Interviewer: The target is a carrier domain-containing protein from Streptomyces.

Target sequence: MTTLPPPSFEEQVATLLTTRFGIDKSDATPEATFSALELDSLAIVELSLALQEVFGVPVGEDELNAEHTIGDTAGIVAAKLGTSASGAGQEGTAG

Starting nanobody, numbered sequentially along the chain: EVQLVESGGGLVQPGGSLRLSCAASGRTAGIALMAWFRQAPGQEREFVAGIWVLVGTPLYADSVRGRFTNSRDNSKNTLYLQMNSLRAEDTAVYYCAAVRPHYSDNYDSPSVFEYWGQGTLVTVSS

Co-folded model of the target and the binder:
Amino acid sequence: MTTLPPPSFEEQVATLLTTRFGIDKSDATPEATFSALELDSLAIVELSLALQEVFGVPVGEDELNAEHTIGDTAGIVAAKLGTSASGAGQEGTAG
Amino acid sequence: EVQLVESGGGLVQPGGSLRLSCAASGRTAGIALMAWFRQAPGQEREFVAGIWVLVGTPLYADSVRGRFTNSRDNSKNTLYLQMNSLRAEDTAVYYCAAVRPHYSDNYDSPSVFEYWGQGTLVTVSS
Repeated sequence: MTTLPPPSFEEQVATLLTTRFGIDKSDATPEATFSALELDSLAIVELSLALQEVFGVPVGEDELNAEHTIGDTAGIVAAKLGTSASGAGQEGTAG
Repeated sequence: EVQLVESGGGLVQPGGSLRLSCAASGRTAGIALMAWFRQAPGQEREFVAGIWVLVGTPLYADSVRGRFTNSRDNSKNTLYLQMNSLRAEDTAVYYCAAVRPHYSDNYDSPSVFEYWGQGTLVTVSS
């Protein structure tokens, strides 16, 4: 009877920002730009590294910039994870 | 490759306590969810408890809510399950499981999990 809903990628990116970058949870919305959250270029590089560590996908320094939002970043991560082919071995190429 | 090693199982009286550990090693980057499942003799493997690794939210099956508590140490690679007020029906082999993110959101099913430990036996007997 217990359901186990996964957190969205937006929620997970927001959690990185709130727990590792000191961003207030109420400010970490999908529409918030990194410039509005006052992240400088060093913090954005650190964010790209944290995303790579957490999600296990490459995130280049040049893939994020101050005009990106939490929502944009979640989309980038989701696309990279989708290309990792998690198809359960039923259709596509099984490794 | 991810390897999971459970420990801490044993024999305990009803009402007693045990703490299980699950140590994760190998390529642990990208693990999104760690969970405990258990399997009693003649039964299907059932979800016990889980924790979303990044957000830290623990989840519990109704049968263990209030008695079992997930916790993590500072290393983030070891998950503990504190089991209190144990009952005979908690007797089972307990398995640690882990999975990377994917598009399916049915994470309470054993079939979703990619990595499994060898299991640790918990026997609750008067």

Designer: Every structure and outcome here is a model's prediction, and nothing has been measured.

Interviewer: The first trial is Y103F, in the binder's CDR3 loop. What does Tyr103 touch?

Designer: That is unknown, because the starting design has no reliable placement on the target. Removing the hydroxyl is predicted to be harmful. The variant has no clear placement either, so contacts cannot explain it.

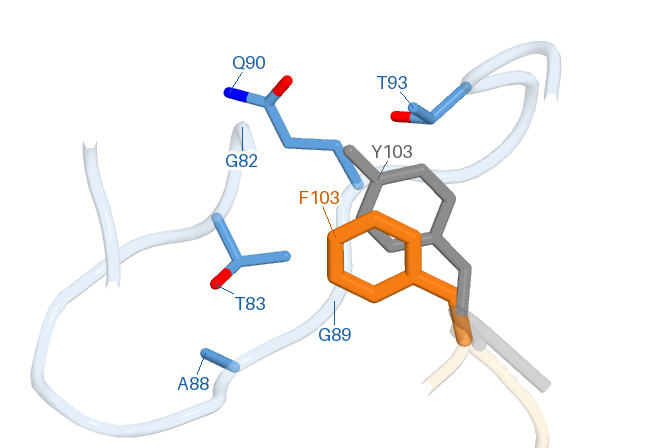
Y103F is overlaid near target Gly82, Thr83 and Gln90, with the old side chain gray, the new one orange and the target's residues blue. Only one of the repeated predictions is pictured each time, with dashes for its possible hydrogen bonds; some don't hold up in repeat predictions, and the text doesn't count them.

Interviewer: What about Y103F+Y107M, both in CDR3?

Designer: Neither tyrosine has known partners. The pair is predicted to be harmful, and the pose remains uncertain, leaving no structural explanation.

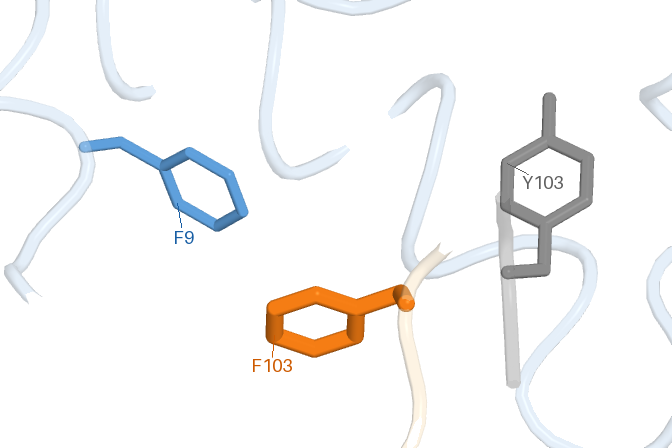
Y103F is overlaid beside target Phe9.

Interviewer: And G30R+D105M, in CDR1 and CDR3?

Designer: Gly30 and Asp105 likewise have no contacts I can trust. This too is predicted to be harmful, again without a dependable pose. The starting design stays.

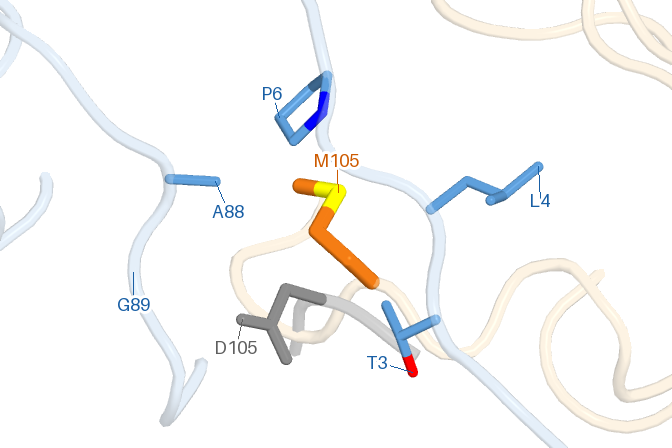
D105M is overlaid near target Thr3, Leu4 and Pro6.

Interviewer: How does L54I+P101A fare, in CDR2 and CDR3?

Designer: Leu54 and Pro101 have no established partners. Replacing them is predicted to be helpful, and both changes are kept. A credible pose appears, with binder Ile54 against the target's helical Gln12, Val54 and Phe55, while Ala101 grazes target Leu81. Isoleucine may fit that largely greasy patch better, or losing proline may let CDR3 settle. I cannot separate the two.

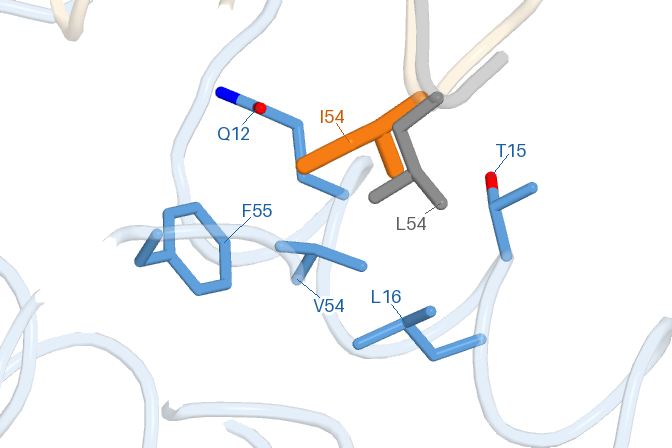
L54I is shown with target Gln12, Thr15, Leu16, Val54 and Phe55.

Interviewer: From that design, what does G30W+W52I do?

Designer: In CDR1, Gly30 forms backbone hydrogen bonds with the backbone of target Glu53 and Val54. In CDR2, Trp52 rests on target Pro6 and Pro7. The pair is predicted to be very harmful, and the pose becomes unreliable. Tryptophan may crowd the close backbone approach, while isoleucine lacks a flat face to lay against prolines.

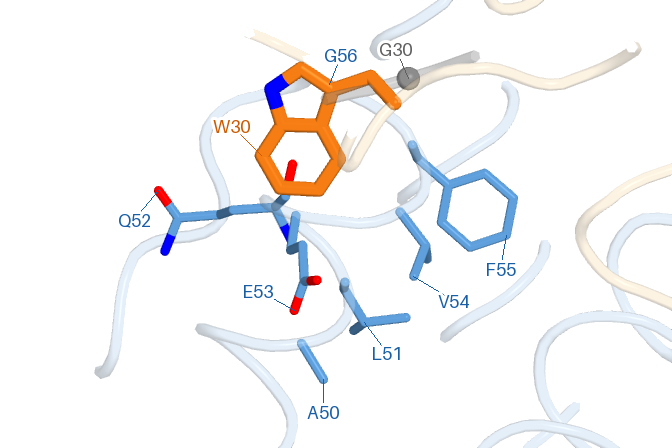
G30W is overlaid near target Glu53, Val54, Phe55 and Gly56.

Interviewer: What about S104I, in CDR3?

Designer: Ser104 only brushes target Pro6. The change is predicted to be helpful and joins the best design so far. Ile104 touches Pro6 just as lightly, and binder Gly30 loses its hydrogen bond to target Val54, so contacts do not explain the gain. Perhaps isoleucine influences the loop's shape.

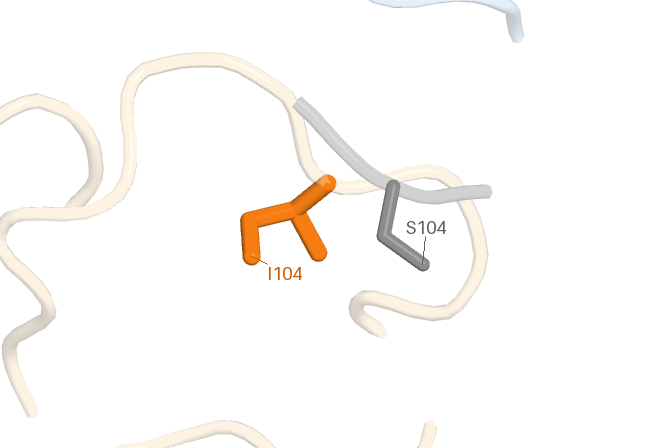
S104I is shown with no target residue close enough to draw.

Interviewer: Next is A29L+Y107R. What do the existing residues contribute?

Designer: Ala29, in CDR1, lightly touches target Glu53 and Gly56. Tyr107 lies against target Thr3 and Leu4 and hydrogen-bonds to the Leu4 backbone. The combination is predicted to be strongly harmful. No trustworthy pose remains. Flexible, charged arginine may be a poor substitute for a ring that both packs and bonds, or leucine may be too bulky at 29.

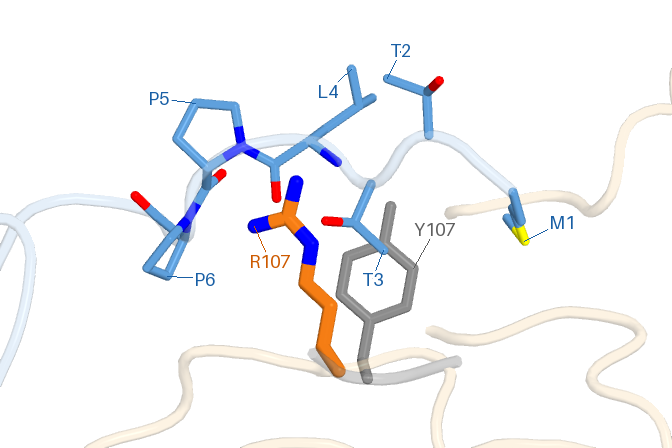
Y107R is overlaid along target Met1 through Pro6.

Interviewer: And G56E+H102G?

Designer: Binder Gly56, in CDR2, has no lasting target contact, whereas His102, in CDR3, sits against target Phe9, Phe55 and Leu81. Together the changes are predicted to be helpful, and both carry forward. Glu56 still has no steady partner, and Gly102 only skims Phe9 and Leu81, but binder Ala101 now packs against Phe55. Removing a polar ring may let the loop nestle into this hydrophobic patch, though Glu56 could also contribute.

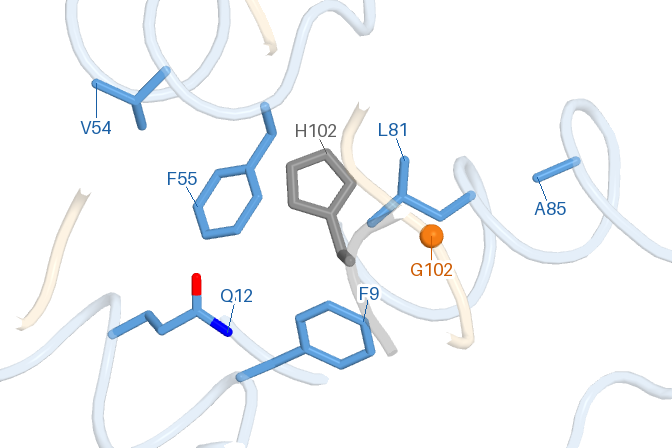
H102G is shown with target Phe9, Phe55 and Leu81.

Interviewer: What does W52F do on its own?

Designer: Trp52 still lies on target Pro6 and Pro7. Phenylalanine there is predicted to be harmful. It reaches the same prolines, so I infer that tryptophan's broader ring covers them better. Trp52 stays.

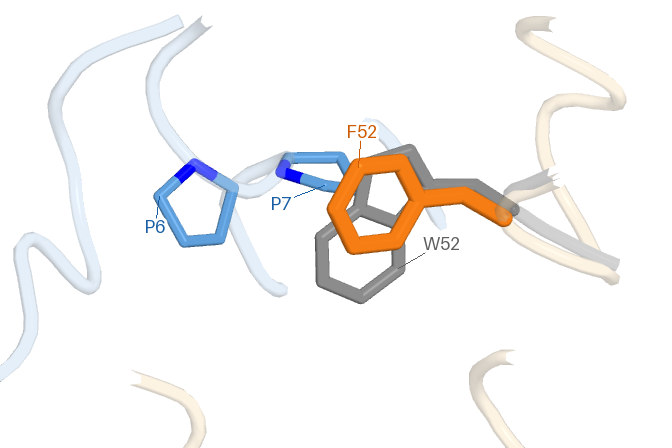
W52F is shown beside target Pro6 and Pro7.

Interviewer: How about I31Y+I104R?

Designer: Both isoleucines make glancing contacts, Ile31 in CDR1 with target Val54 and Ile104 with target Pro6. This pair is predicted to be very harmful, and the binder loses its defined placement. Such faint contacts explain little, although added bulk or charge might disturb the loops.

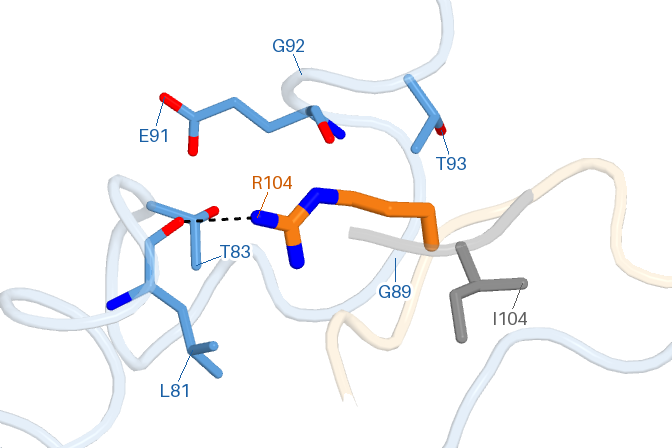
I104R is shown near target Leu81, Thr83 and Glu91.

Interviewer: What happens with Y107L+D108N?

Designer: Tyr107 holds target Thr3 and Leu4, including that backbone hydrogen bond, and its neighbor Asp108 touches target Met1. The changes are predicted to be severely harmful. Asn108 keeps the Met1 contact and adds a hydrogen bond to target Thr2, but Leu107 has no stable contact. Losing tyrosine's reach and hydroxyl is the likelier cause, though it is not isolated.

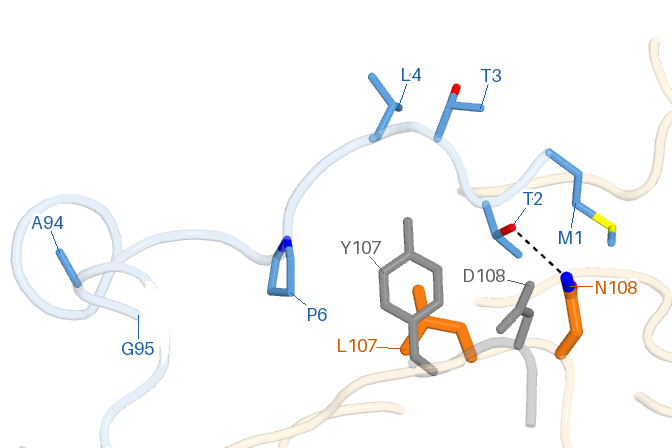
Y107L+D108N is shown with target Met1, Thr2, Thr3 and Leu4.

Interviewer: And V55N+Y103S?

Designer: Binder Val55, in CDR2, nestles against target Pro7, Glu11 and Gln12. Tyr103 contacts target Phe9, Gly82, Gly89 and Glu91, and hydrogen-bonds to the Ala78 backbone. Replacing both is predicted to be highly harmful. The pose is no longer dependable, plausibly because polar asparagine and small serine give up nonpolar packing at separate places.

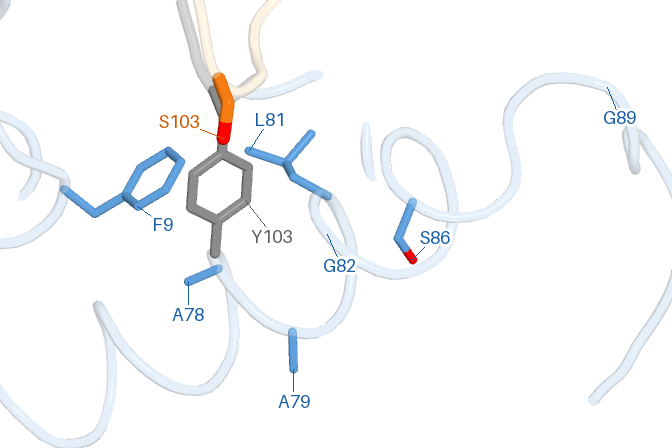
Y103S is shown near target Phe9, Ala78 and Leu81.

Interviewer: What about A101K+Y107I?

Designer: Ala101 fits against target Phe55 and Leu81, and Tyr107 still grips target Thr3 and Leu4. The pair is predicted to be very harmful, leaving no convincing pose. Lysine may force a long, charged chain into a snug hydrophobic spot, and isoleucine cannot make tyrosine's side-chain hydrogen bond. Either could be responsible.

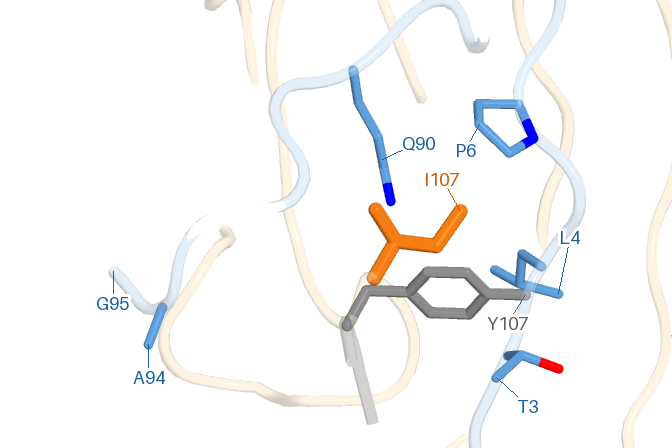
Y107I is shown near target Thr3, Leu4 and Pro6.

Interviewer: How does I104T compare with the best design so far?

Designer: Ile104 has only its light contact with target Pro6. Threonine is predicted to be harmful. It brushes Pro6 too, but the pose shifts and binder Ala101 comes off target Phe55. Since isoleucine also outperforms serine, a larger nonpolar side chain here may support the loop indirectly.

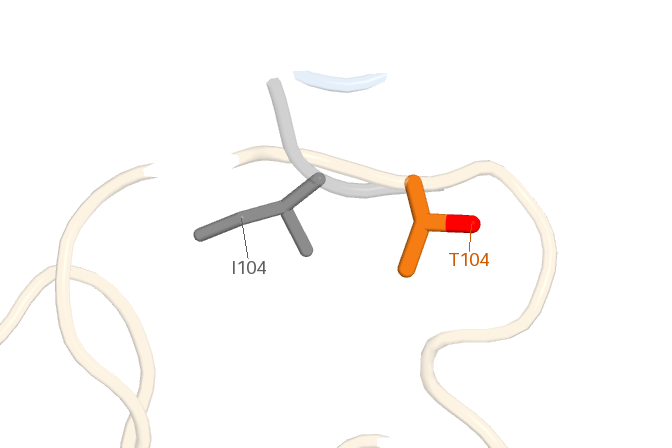
I104T is shown with no target residue near enough to draw.

Interviewer: And A29S+I54L, which restores the original leucine?

Designer: Ala29 just reaches target Glu53, and binder Ile54 lies on target Gln12, Val54 and Phe55. These changes are predicted to be harmful. Ser29 packs more fully against Glu53, while Leu54 keeps Gln12 and Val54 but trades Phe55 for Thr15. Losing that aromatic partner may be the cost, though serine's effect is mixed in.

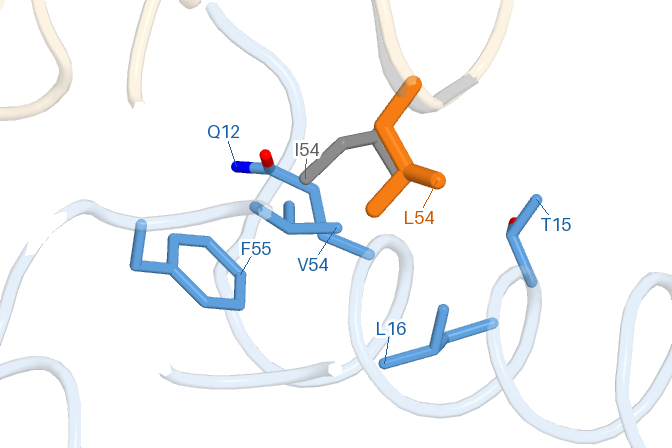
I54L is shown with target Gln12, Thr15, Val54 and Phe55.

Interviewer: What does G30N+D108Y do?

Designer: Gly30 has a backbone hydrogen bond to target Glu53, and Asp108 touches target Met1. The pair is predicted to be helpful, and both changes are adopted. Asn30 packs against target Val54 and Gly56 in place of that bond, and Tyr108 spans target Met1 and Thr3, although binder Ala101 loses target Leu81. Broader side-chain packing may outweigh the losses, but neither change can take sole credit.

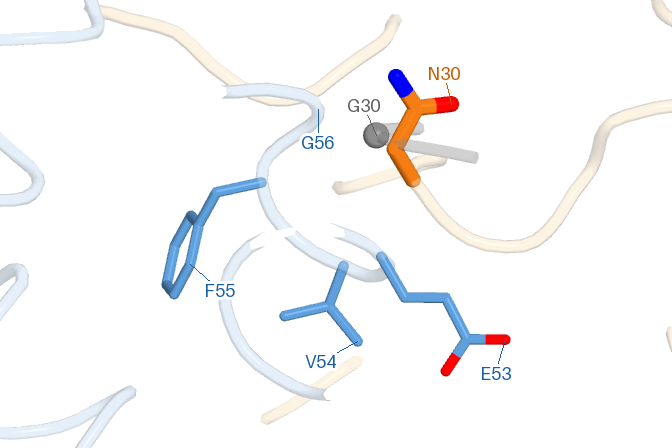
G30N is shown with target Glu53, Val54, Phe55 and Gly56.

Interviewer: And W52G+Y108W?

Designer: Trp52 covers target Pro6 and Pro7, and Tyr108 rests on target Met1 and Thr3. This combination is predicted to be strongly harmful, and no reliable pose survives. Glycine removes the ring altogether, a likely cause given that even phenylalanine falls short. Tryptophan's own effect at 108 remains unknown.

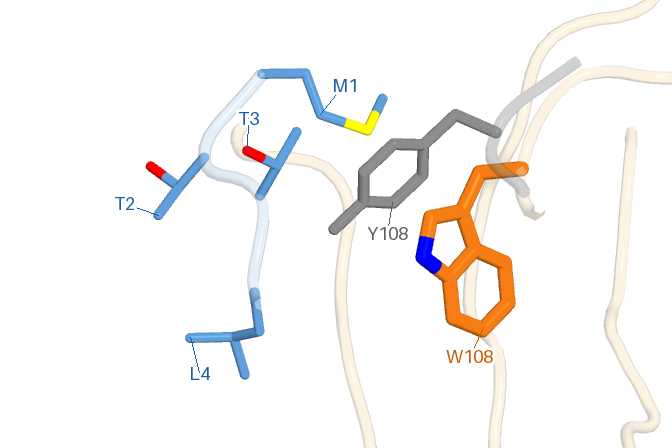
Y108W is overlaid beside target Met1, Thr2, Thr3 and Leu4.

Interviewer: Which design comes out best overall?

Designer: The one carrying G30N+L54I+G56E+P101A+H102G+S104I+D108Y. It is predicted to be far better than the start, with a confidently modelled interface.

Final sequence: EVQLVESGGGLVQPGGSLRLSCAASGRTANIALMAWFRQAPGQEREFVAGIWVIVETPLYADSVRGRFTNSRDNSKNTLYLQMNSLRAEDTAVYYCAAVRAGYIDNYYSPSVFEYWGQGTLVTVSS

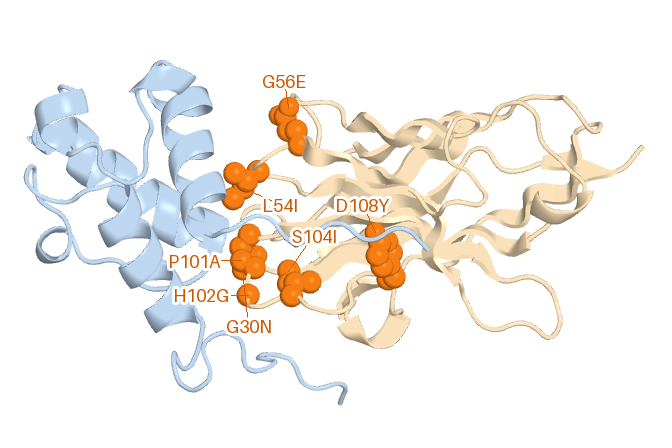
The final complex is shown with the target pale blue, the binder pale orange and side chains that differ from the start as orange spheres.

Interviewer: What does this target want from a binder?

Designer: The predictions favor mostly nonpolar packing over its helical patch and its N-terminal stretch. On the helices, binder Ile54 meets target Gln12, Thr15, Leu16, Val54 and Phe55. Small Ala101 fits against target Phe55, and Tyr103 covers target Phe9, Ala78 and Leu81. At the edge, binder Ala29 meets target Glu53, and Asn30 meets target Val54 and Gly56.

Along the N-terminal stretch, they favor aromatics: binder Trp52 on target Pro6 and Pro7, Tyr107 packing and hydrogen-bonding at target Leu4, and Tyr108 on target Met1 and Thr3. Binder Val55 bridges target Pro7, Glu11 and Gln12. Binder Phe47 and Leu59 add packing on target Met1 and Leu4, respectively, and Asp62 bonds to the target's Thr2 backbone.

The clearest preferences, from single changes, are tryptophan at binder position 52 and isoleucine at 104, along with tyrosine over phenylalanine at 103 in the starting design. Paired changes suggest, less firmly, keeping 101 and 102 small and avoiding bulky replacements at 29 to 31, a polar residue at 55, a positive charge at 101 or 104, and any loss of the tyrosines at 103 and 107.